# Shaping a minibinder against an ascorbate-specific EIIB protein

The target is the EIIB component of the ascorbate-specific phosphotransferase system of Shigella dysenteriae serotype 1.

Target sequence: MTVRILAVCGNGQGSSMIMKMKVDQFLTQSNIDHTVNSCAVGEYKSELSGADIIIASTHMAGEITVTGNKYVVGVRNMLSPADFGPKLLKVIKEHFPQDVK

Starting minibinder, 81 residues: RRRRLRRRLRRRLRSRRFRRFIRGLARDPDFSRRLRRFIRFLLRNARTDDFDRPLDRLSDDDFDTARDAVDVFDRMNGLPQ

Co-folded model of the target and the binder:
């Protein structure tokens, strides 16, 4: 089983690529079975069916609506594992413990 | 740590593809204003190698983001990191 992470970015091409790399590295280092994708904020709705946890900046997180067993994590600095990491782990350990190795 | 990034930046700034990549980053609102300004400085001064002081003055977060951007570029282009 694999927790599916969706990073929602404003309009940045570079920042979405960096965030994907950082989240992938962090979760691999944390022994979490995962996948990571990114999209622009205008496209997130079509990507929700394939996602369990949605990461976005605090501003964008307030605009994101989810249903079912999905969770939105708002972060101040999407490019900093010190910021997103603890929040992401808390959600994974609480709601997707089966994906913790 | 900053010395290694300086060498990588000097090498990559010779690449038209790399300059195009970071020109896009200079417009990315997810980057800090200071980091975007640094990127524009790099583009303006690519030939002079005169960016040691601006590089040393980056915050730790901005430095880490700059390094990550080079890492992403290298990964995208199959280059050694």
């Amino acid at each position: 089983m694999t927790v599916r992470i969706l990073a929602v970015c404003g309009n940045g091409q570079g920042s979405s690529m960096i965030m994907k790399m950082k989240v992938d590295q962090f979760l691999t280092q944390s022994n979490i079975d995962h996948t990571v994708n990114s999209c622009a904020v205008g496209e997130y709705k079509s990507e929700l069916s394939g996602a369990d946890i949605i990461i976005a900046s605090t501003h964008m997180a307030g605009e994101i609506t989810v249903t079912g067993n999905k969770y939105v994590v708002g972060v101040r600095n999407m490019l900093s594992p010190a910021d997103f990491g603890p929040k992401l782990l808390k959600v994974i350990k609480e709601h997707f413990p089966q994906d913790v190795k | 740590r900053r010395r290694r990034l300086r060498r990588r930046l000097r090498r990559r700034l010779r690449s038209r593809r790399f300059r195009r990549f970071i020109r896009g980053l200079a417009r990315d609102p997810d980057f800090s204003r200071r980091l975007r300004r640094f990127i524009r400085f790099l583009l303006r001064n690519a030939r002079t190698d005169d960016f040691d002081r601006p590089l040393d003055r980056l915050s730790d977060d901005d430095f880490d983001t700059a390094r990550d951007a080079v890492d992403v570029f290298d990964r995208m282009n199959g280059l050694p990191q």

The site centres on a helical stretch of the target carrying G14, S15, the hydrophobic M17, I18 and M21, and the positively charged K22, with L79 on a nearby loop. The binder meets it with helix 2, a loop containing positions 28 to 31, and helix 5.

All structures and effects on binding here are computed, not measured. Each design makes replacements in the best sequence so far, called the baseline.

## Design 1: F31L

The binder's loop residue F31 rests against target S15, I18 and L79. In the prediction, F31L looks like an improvement, and it becomes the baseline. Leucine keeps S15 and L79 but lets go of I18, so a smaller, nonaromatic hydrophobic group may fit more comfortably.

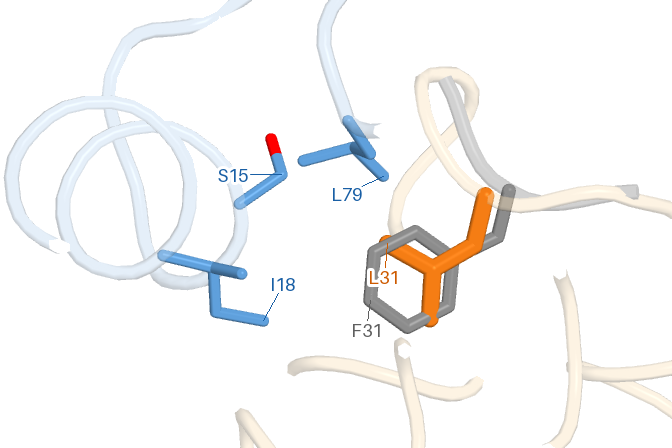
F31L beside target S15, I18 and L79, with the old side chain gray, the new one orange and target residues blue. The close-ups each come from a single predicted structure, whose polar contacts are dashed; the text counts only contacts that most of the models share.

## Design 2: D71W+V72T+M76V

On binder helix 5, D71 touches target M21, V72 spans M17, I18 and M21, and M76 meets M17. Relative to the baseline, these replacements weaken the predicted association and are dropped. W71 adds target Q25, but T72 keeps only M17, which V76 scarcely reaches. Thinner hydrophobic coverage is a plausible cause.

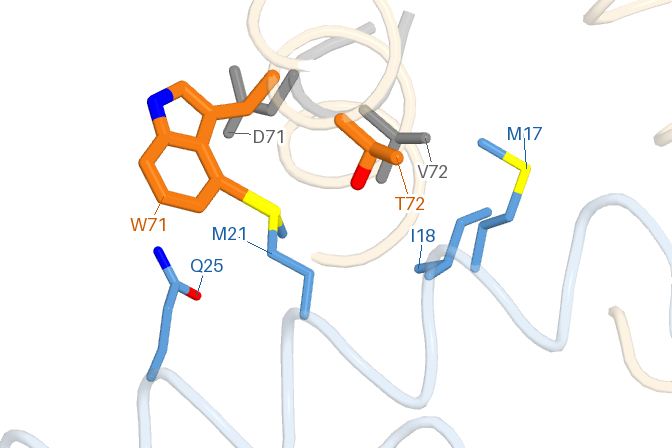
V72T and D71W with target M17, I18, M21 and Q25.

## Design 3: D71I

Here binder D71, lying against target M21, is replaced alone. Predicted binding improves, and D71I joins the baseline. Isoleucine still touches M21 and probably suits its nonpolar side chain better than a carboxylate does. Elsewhere, binder F21 gains target G14, while binder R75 loses M21.

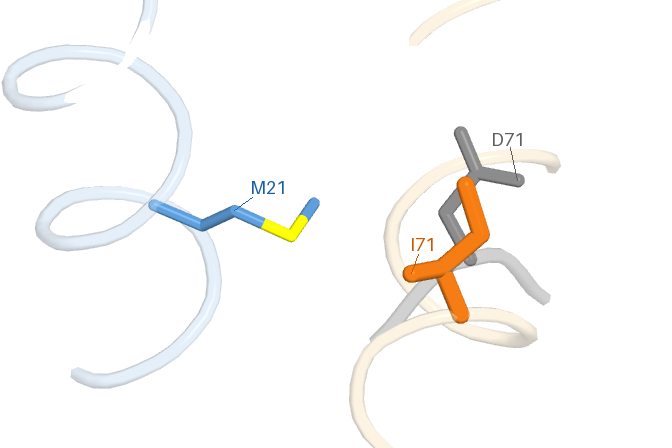
D71I with target M21.

## Design 4: A69Y

Consider A69Y, at a helix 5 alanine that only grazes target I18: predicted binding is far worse, and the baseline stays. No reliable bound arrangement emerges, leaving no new contacts to read. Tyrosine may simply be too large for the space.

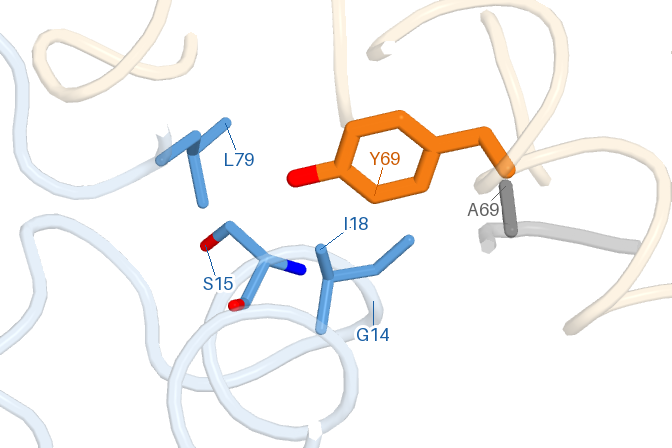
A69Y with target G14, S15, I18 and L79.

## Design 5: D28Q+T65A+D68L

Binder D28 hydrogen-bonds to target S15. On helix 5, T65 touches target K22, while D68 contacts M21 and forms a salt bridge with K22. This design looks like a large step backward in predicted binding and is discarded. The complex cannot be modelled confidently; disturbed polar pairings could be responsible, but no replacement is isolated.

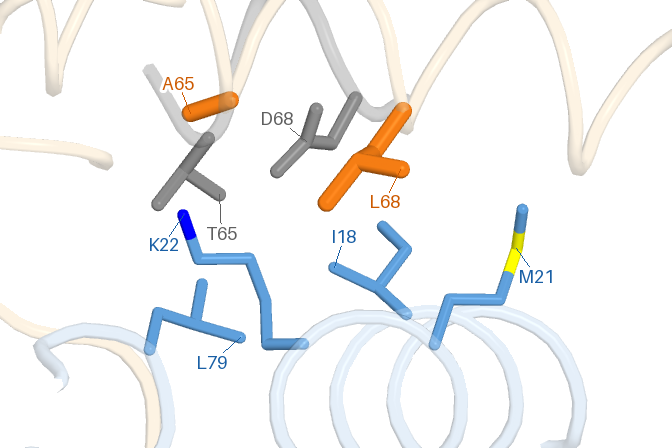
D68L and T65A with target I18, M21, K22 and L79.

## Design 6: F21L+D28S+T65F

Binder F21, on helix 2, covers target G14, while D28 bonds to target S15 and T65 meets K22. Against the baseline, the predicted association weakens greatly, so nothing is kept. The binder's placement becomes uncertain, and contacts cannot tell us which change matters.

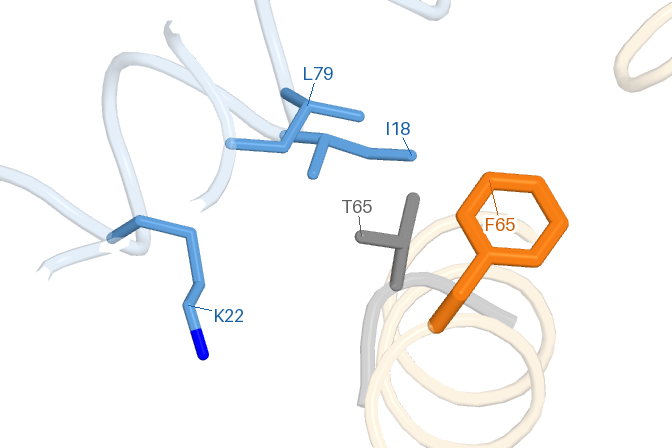
T65F with target I18, K22 and L79.

## Design 7: T65P

Now binder T65, which leans on target K22, changes alone. Predicted binding worsens sharply, and threonine stays. There is no dependable complex to inspect, but proline lacks a backbone amide hydrogen and may distort helix 5, besides removing whatever threonine contributes.

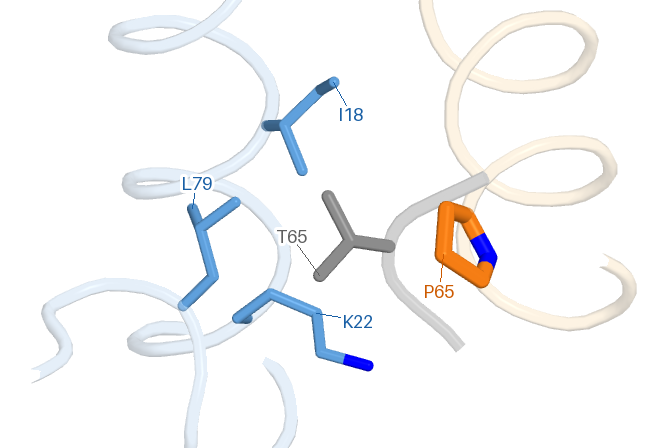
T65P with target I18, K22 and L79.

## Design 8: D30W

In the baseline, binder D30 touches target C9 and M19 and hydrogen-bonds to the G10 backbone. Consider D30W, which leaves predicted binding about the same and is not adopted. Tryptophan spreads across target V8, C9, G10, M19, M78 and L79 but loses the hydrogen bond. The gain and loss may cancel: more contact is not automatically better.

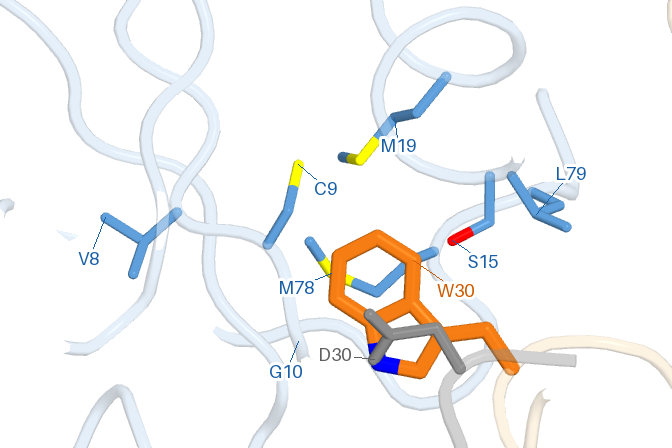
D30W with target V8, C9, G10, M19, M78 and L79.

## Design 9: D61H+T65D+D68E

On binder helix 5, D61 hydrogen-bonds to target S80, T65 touches K22, and D68 engages M21 and K22. The prediction makes this trio look like a major setback, and it is dropped. No trustworthy placement remains to explain why, though offering acidic groups to K22 evidently does not suffice.

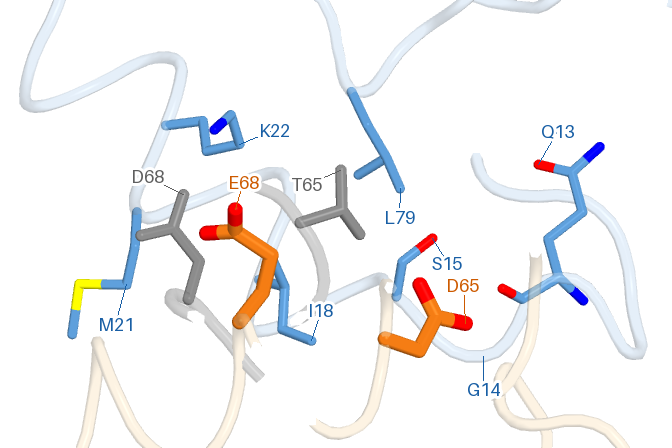
D68E and T65D with target residues including I18, M21 and K22.

## Design 10: D30F+A66L+I71R

Binder D30 contacts target C9, G10 and M19, A66 has no stable target partner, and I71 lies on target M21. Compared with the baseline, the modelled association weakens, so the baseline stands. F30 touches target C9, G10 and M78 without the hydrogen bond, L66 remains unengaged, and R71 still meets M21. Returning a charge to that methionine may contribute.

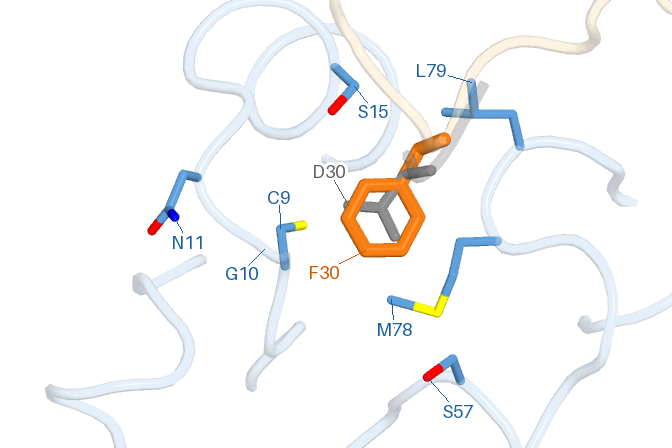
D30F with target residues including C9, G10 and M78.

## Design 11: D28T

This time binder D28, the hydrogen-bond partner of target S15, is replaced alone. Predicted binding worsens greatly, and aspartate stays. Threonine loses the bond and touches target N11 instead, while binder L25 slides from target G14 to S15. Aspartate therefore seems to hold this region in register.

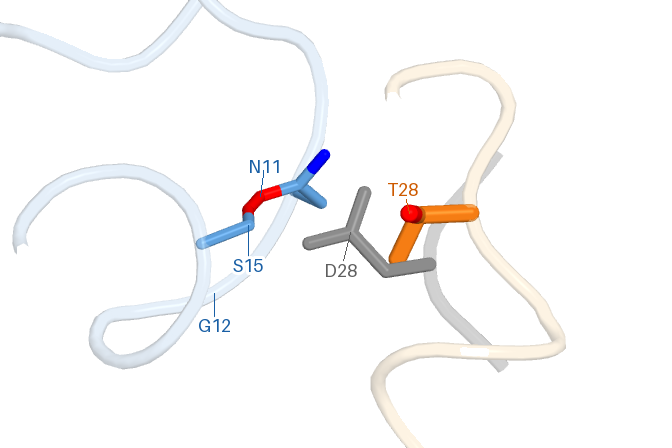
D28T with target N11, G12 and S15.

## Design 12: R6I+D30E+D49A

Binder R6, in helix 1, and D49, in a loop, make no lasting target contact; D30 meets target C9, G10 and M19. Consider the three replacements together, which improve predicted binding and enter the baseline. E30 touches only M19, and I6 and A49 remain unengaged. The contacts do not explain the gain, and no single replacement can claim it.

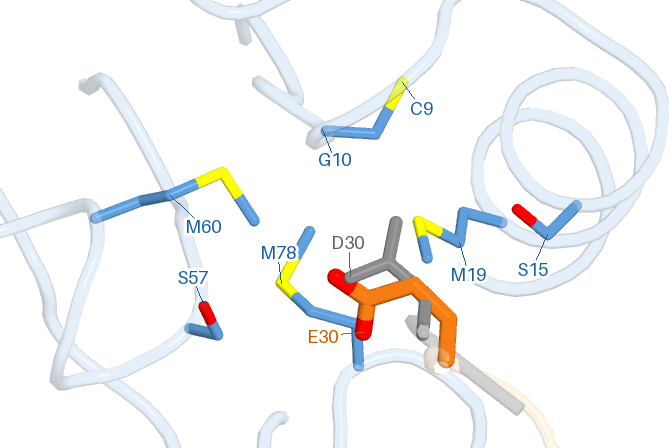
D30E with target residues including C9, G10 and M19.

## Design 13: E30N+L31F+V72L

Binder E30 touches target M19, L31 meets L79, and V72 spans M17, I18 and M21. As modelled, this design looks like a step backward and is set aside. N30 gains hydrogen bonds to target S15 and the N11 backbone, and F31 reaches S15, I18 and L79, but L72 keeps only M17. Undoing F31L and narrowing the coverage at 72 may outweigh the new bonds.

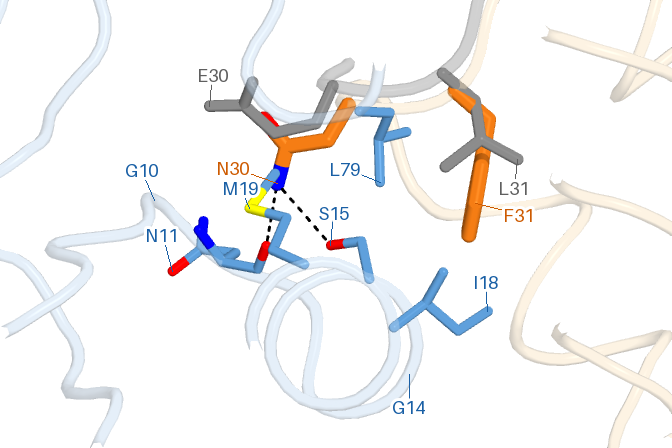
E30N and L31F with target N11, S15, I18, M19 and L79.

## Design 14: D68T

Binder D68 touches target M21 and makes the salt bridge to K22. Relative to the baseline, D68T leaves the predicted association essentially unchanged and is not kept. Threonine contacts target I18 and M21, while binder D61 and D64 pick up K22. The salt bridge appears dispensable when other contacts compensate.

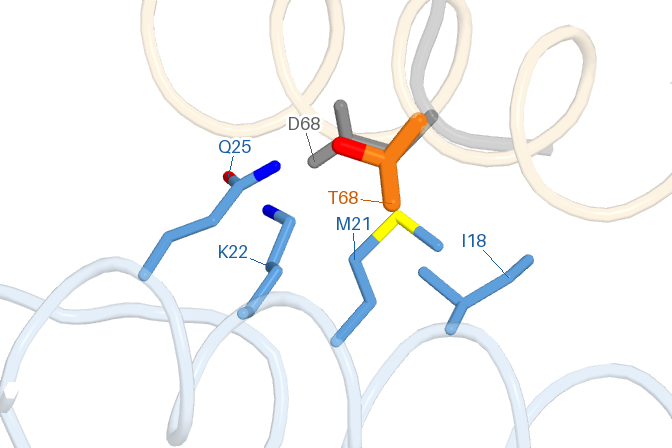
D68T with target I18, M21, K22 and Q25.

## Design 15: I71Q

Next comes binder I71, resting on target M21. With glutamine there, predicted binding worsens, so isoleucine stays. Q71 still reaches M21, but binder L31 loses target L79, and binder D61 no longer nestles against target S80. As with aspartate, a polar group seems a poorer partner for methionine.

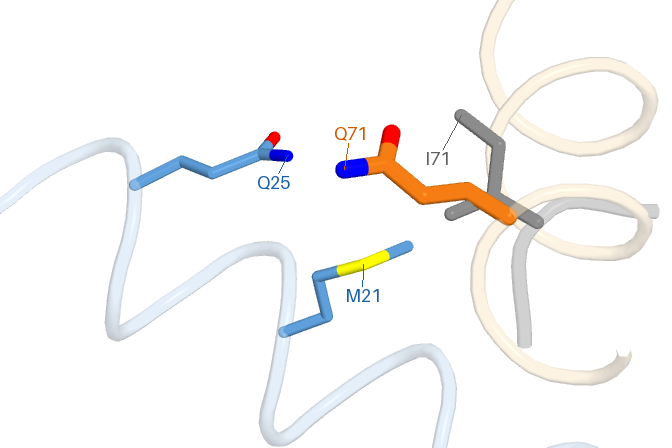
I71Q with target M21 and Q25.

## Design 16: D28T

Binder D28 still hydrogen-bonds to target S15 in the baseline that carries E30. Consider D28T in this setting: predicted binding is again far worse, and it is dropped. T28 trades S15 for target N11, and binder L25 again leaves target G14. The repetition supports an anchoring role for aspartate.

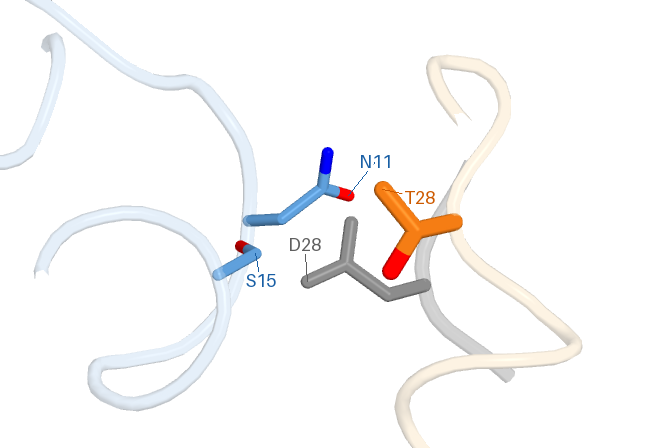
D28T with target N11 and S15.

## Design 17: D28N+D68F+I71L

Binder D28 bonds to target S15, D68 engages M21 and K22, and I71 covers M21. Honestly, this looks like a large predicted loss, and the baseline stands. N28 keeps a bond to S15 and adds N11, F68 touches M21, K22 and Q25 without a salt bridge, and L71 only brushes M21. Losses on helix 5 and a shifted loop could both contribute.

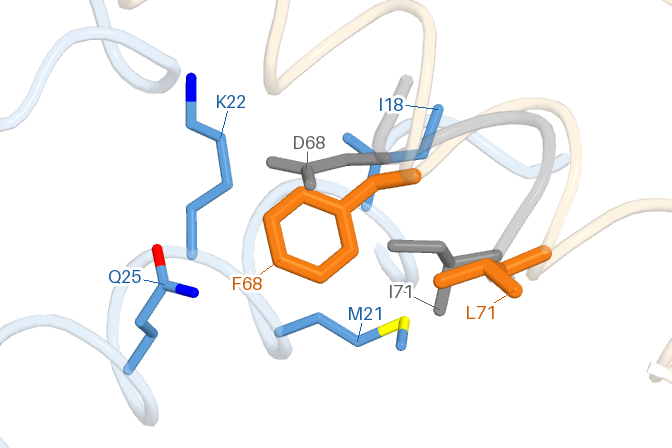
D68F and I71L with target I18, M21, K22 and Q25.

## Design 18: E30V

Binder E30 sits against target M19. Compared with the baseline, E30V leaves the modelled association about the same and is not adopted. Valine contacts target M78 and L79 instead, suggesting that this position can exchange one patch for another at little cost.

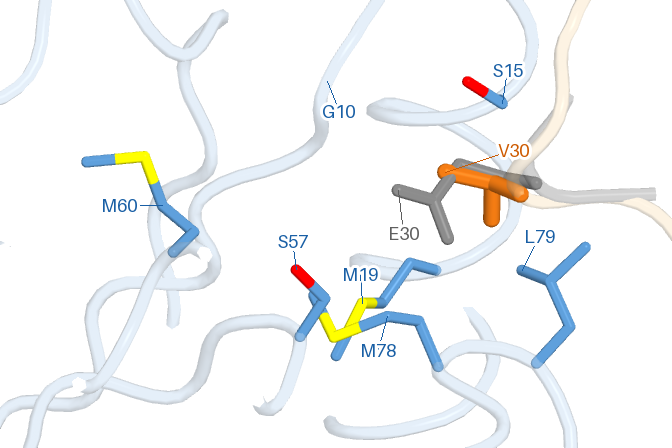
E30V with target residues including M19, M78 and L79.

## The resulting binder

The best overall is design 12, which carries R6I+D30E+F31L+D49A+D71I relative to the start. It is predicted to bind far better than the starting binder, with a confidently modelled interface.

Final sequence: RRRRLIRRLRRRLRSRRFRRFIRGLARDPELSRRLRRFIRFLLRNARTADFDRPLDRLSDDDFDTARDAVIVFDRMNGLPQ

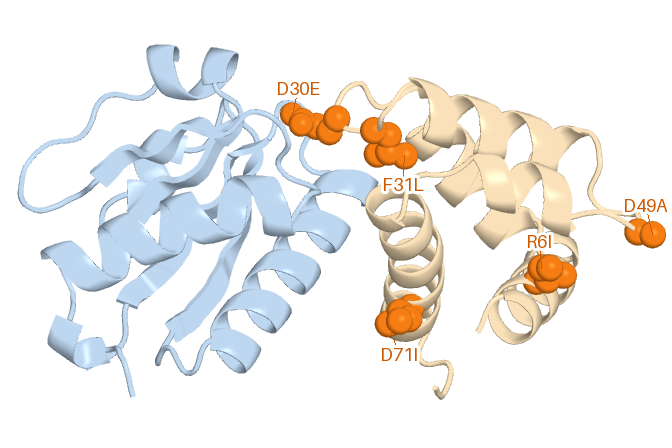
The whole final complex, with the target pale blue, the binder pale orange and side chains that differ from the start as orange spheres.

## What this target wants

The predictions favor moderately sized hydrophobic side chains over the target's M17, I18 and M21, supplied by binder I71, V72 and M76. The evidence is clearest at 71, where isoleucine outperforms aspartate and glutamine. Leucine is preferred to phenylalanine at binder position 31, beside target L79, while binder F21 and L25 cover target G14.

Among polar contacts, the predictions most clearly favor binder D28 bonded to target S15. Binder D61 pairs with target S80, and binder T65 and D68 with target K22, although threonine serves about equally at 68. Binder position 30 tolerates both acidic and hydrophobic side chains.

On the binder, the predictions argue against threonine at 28, proline at 65, a bulky tyrosine at 69 and polar groups at 71. Every design replacing T65 or V72 also fares worse, but those changes mostly come in combinations, so keeping them is prudent rather than proven necessary.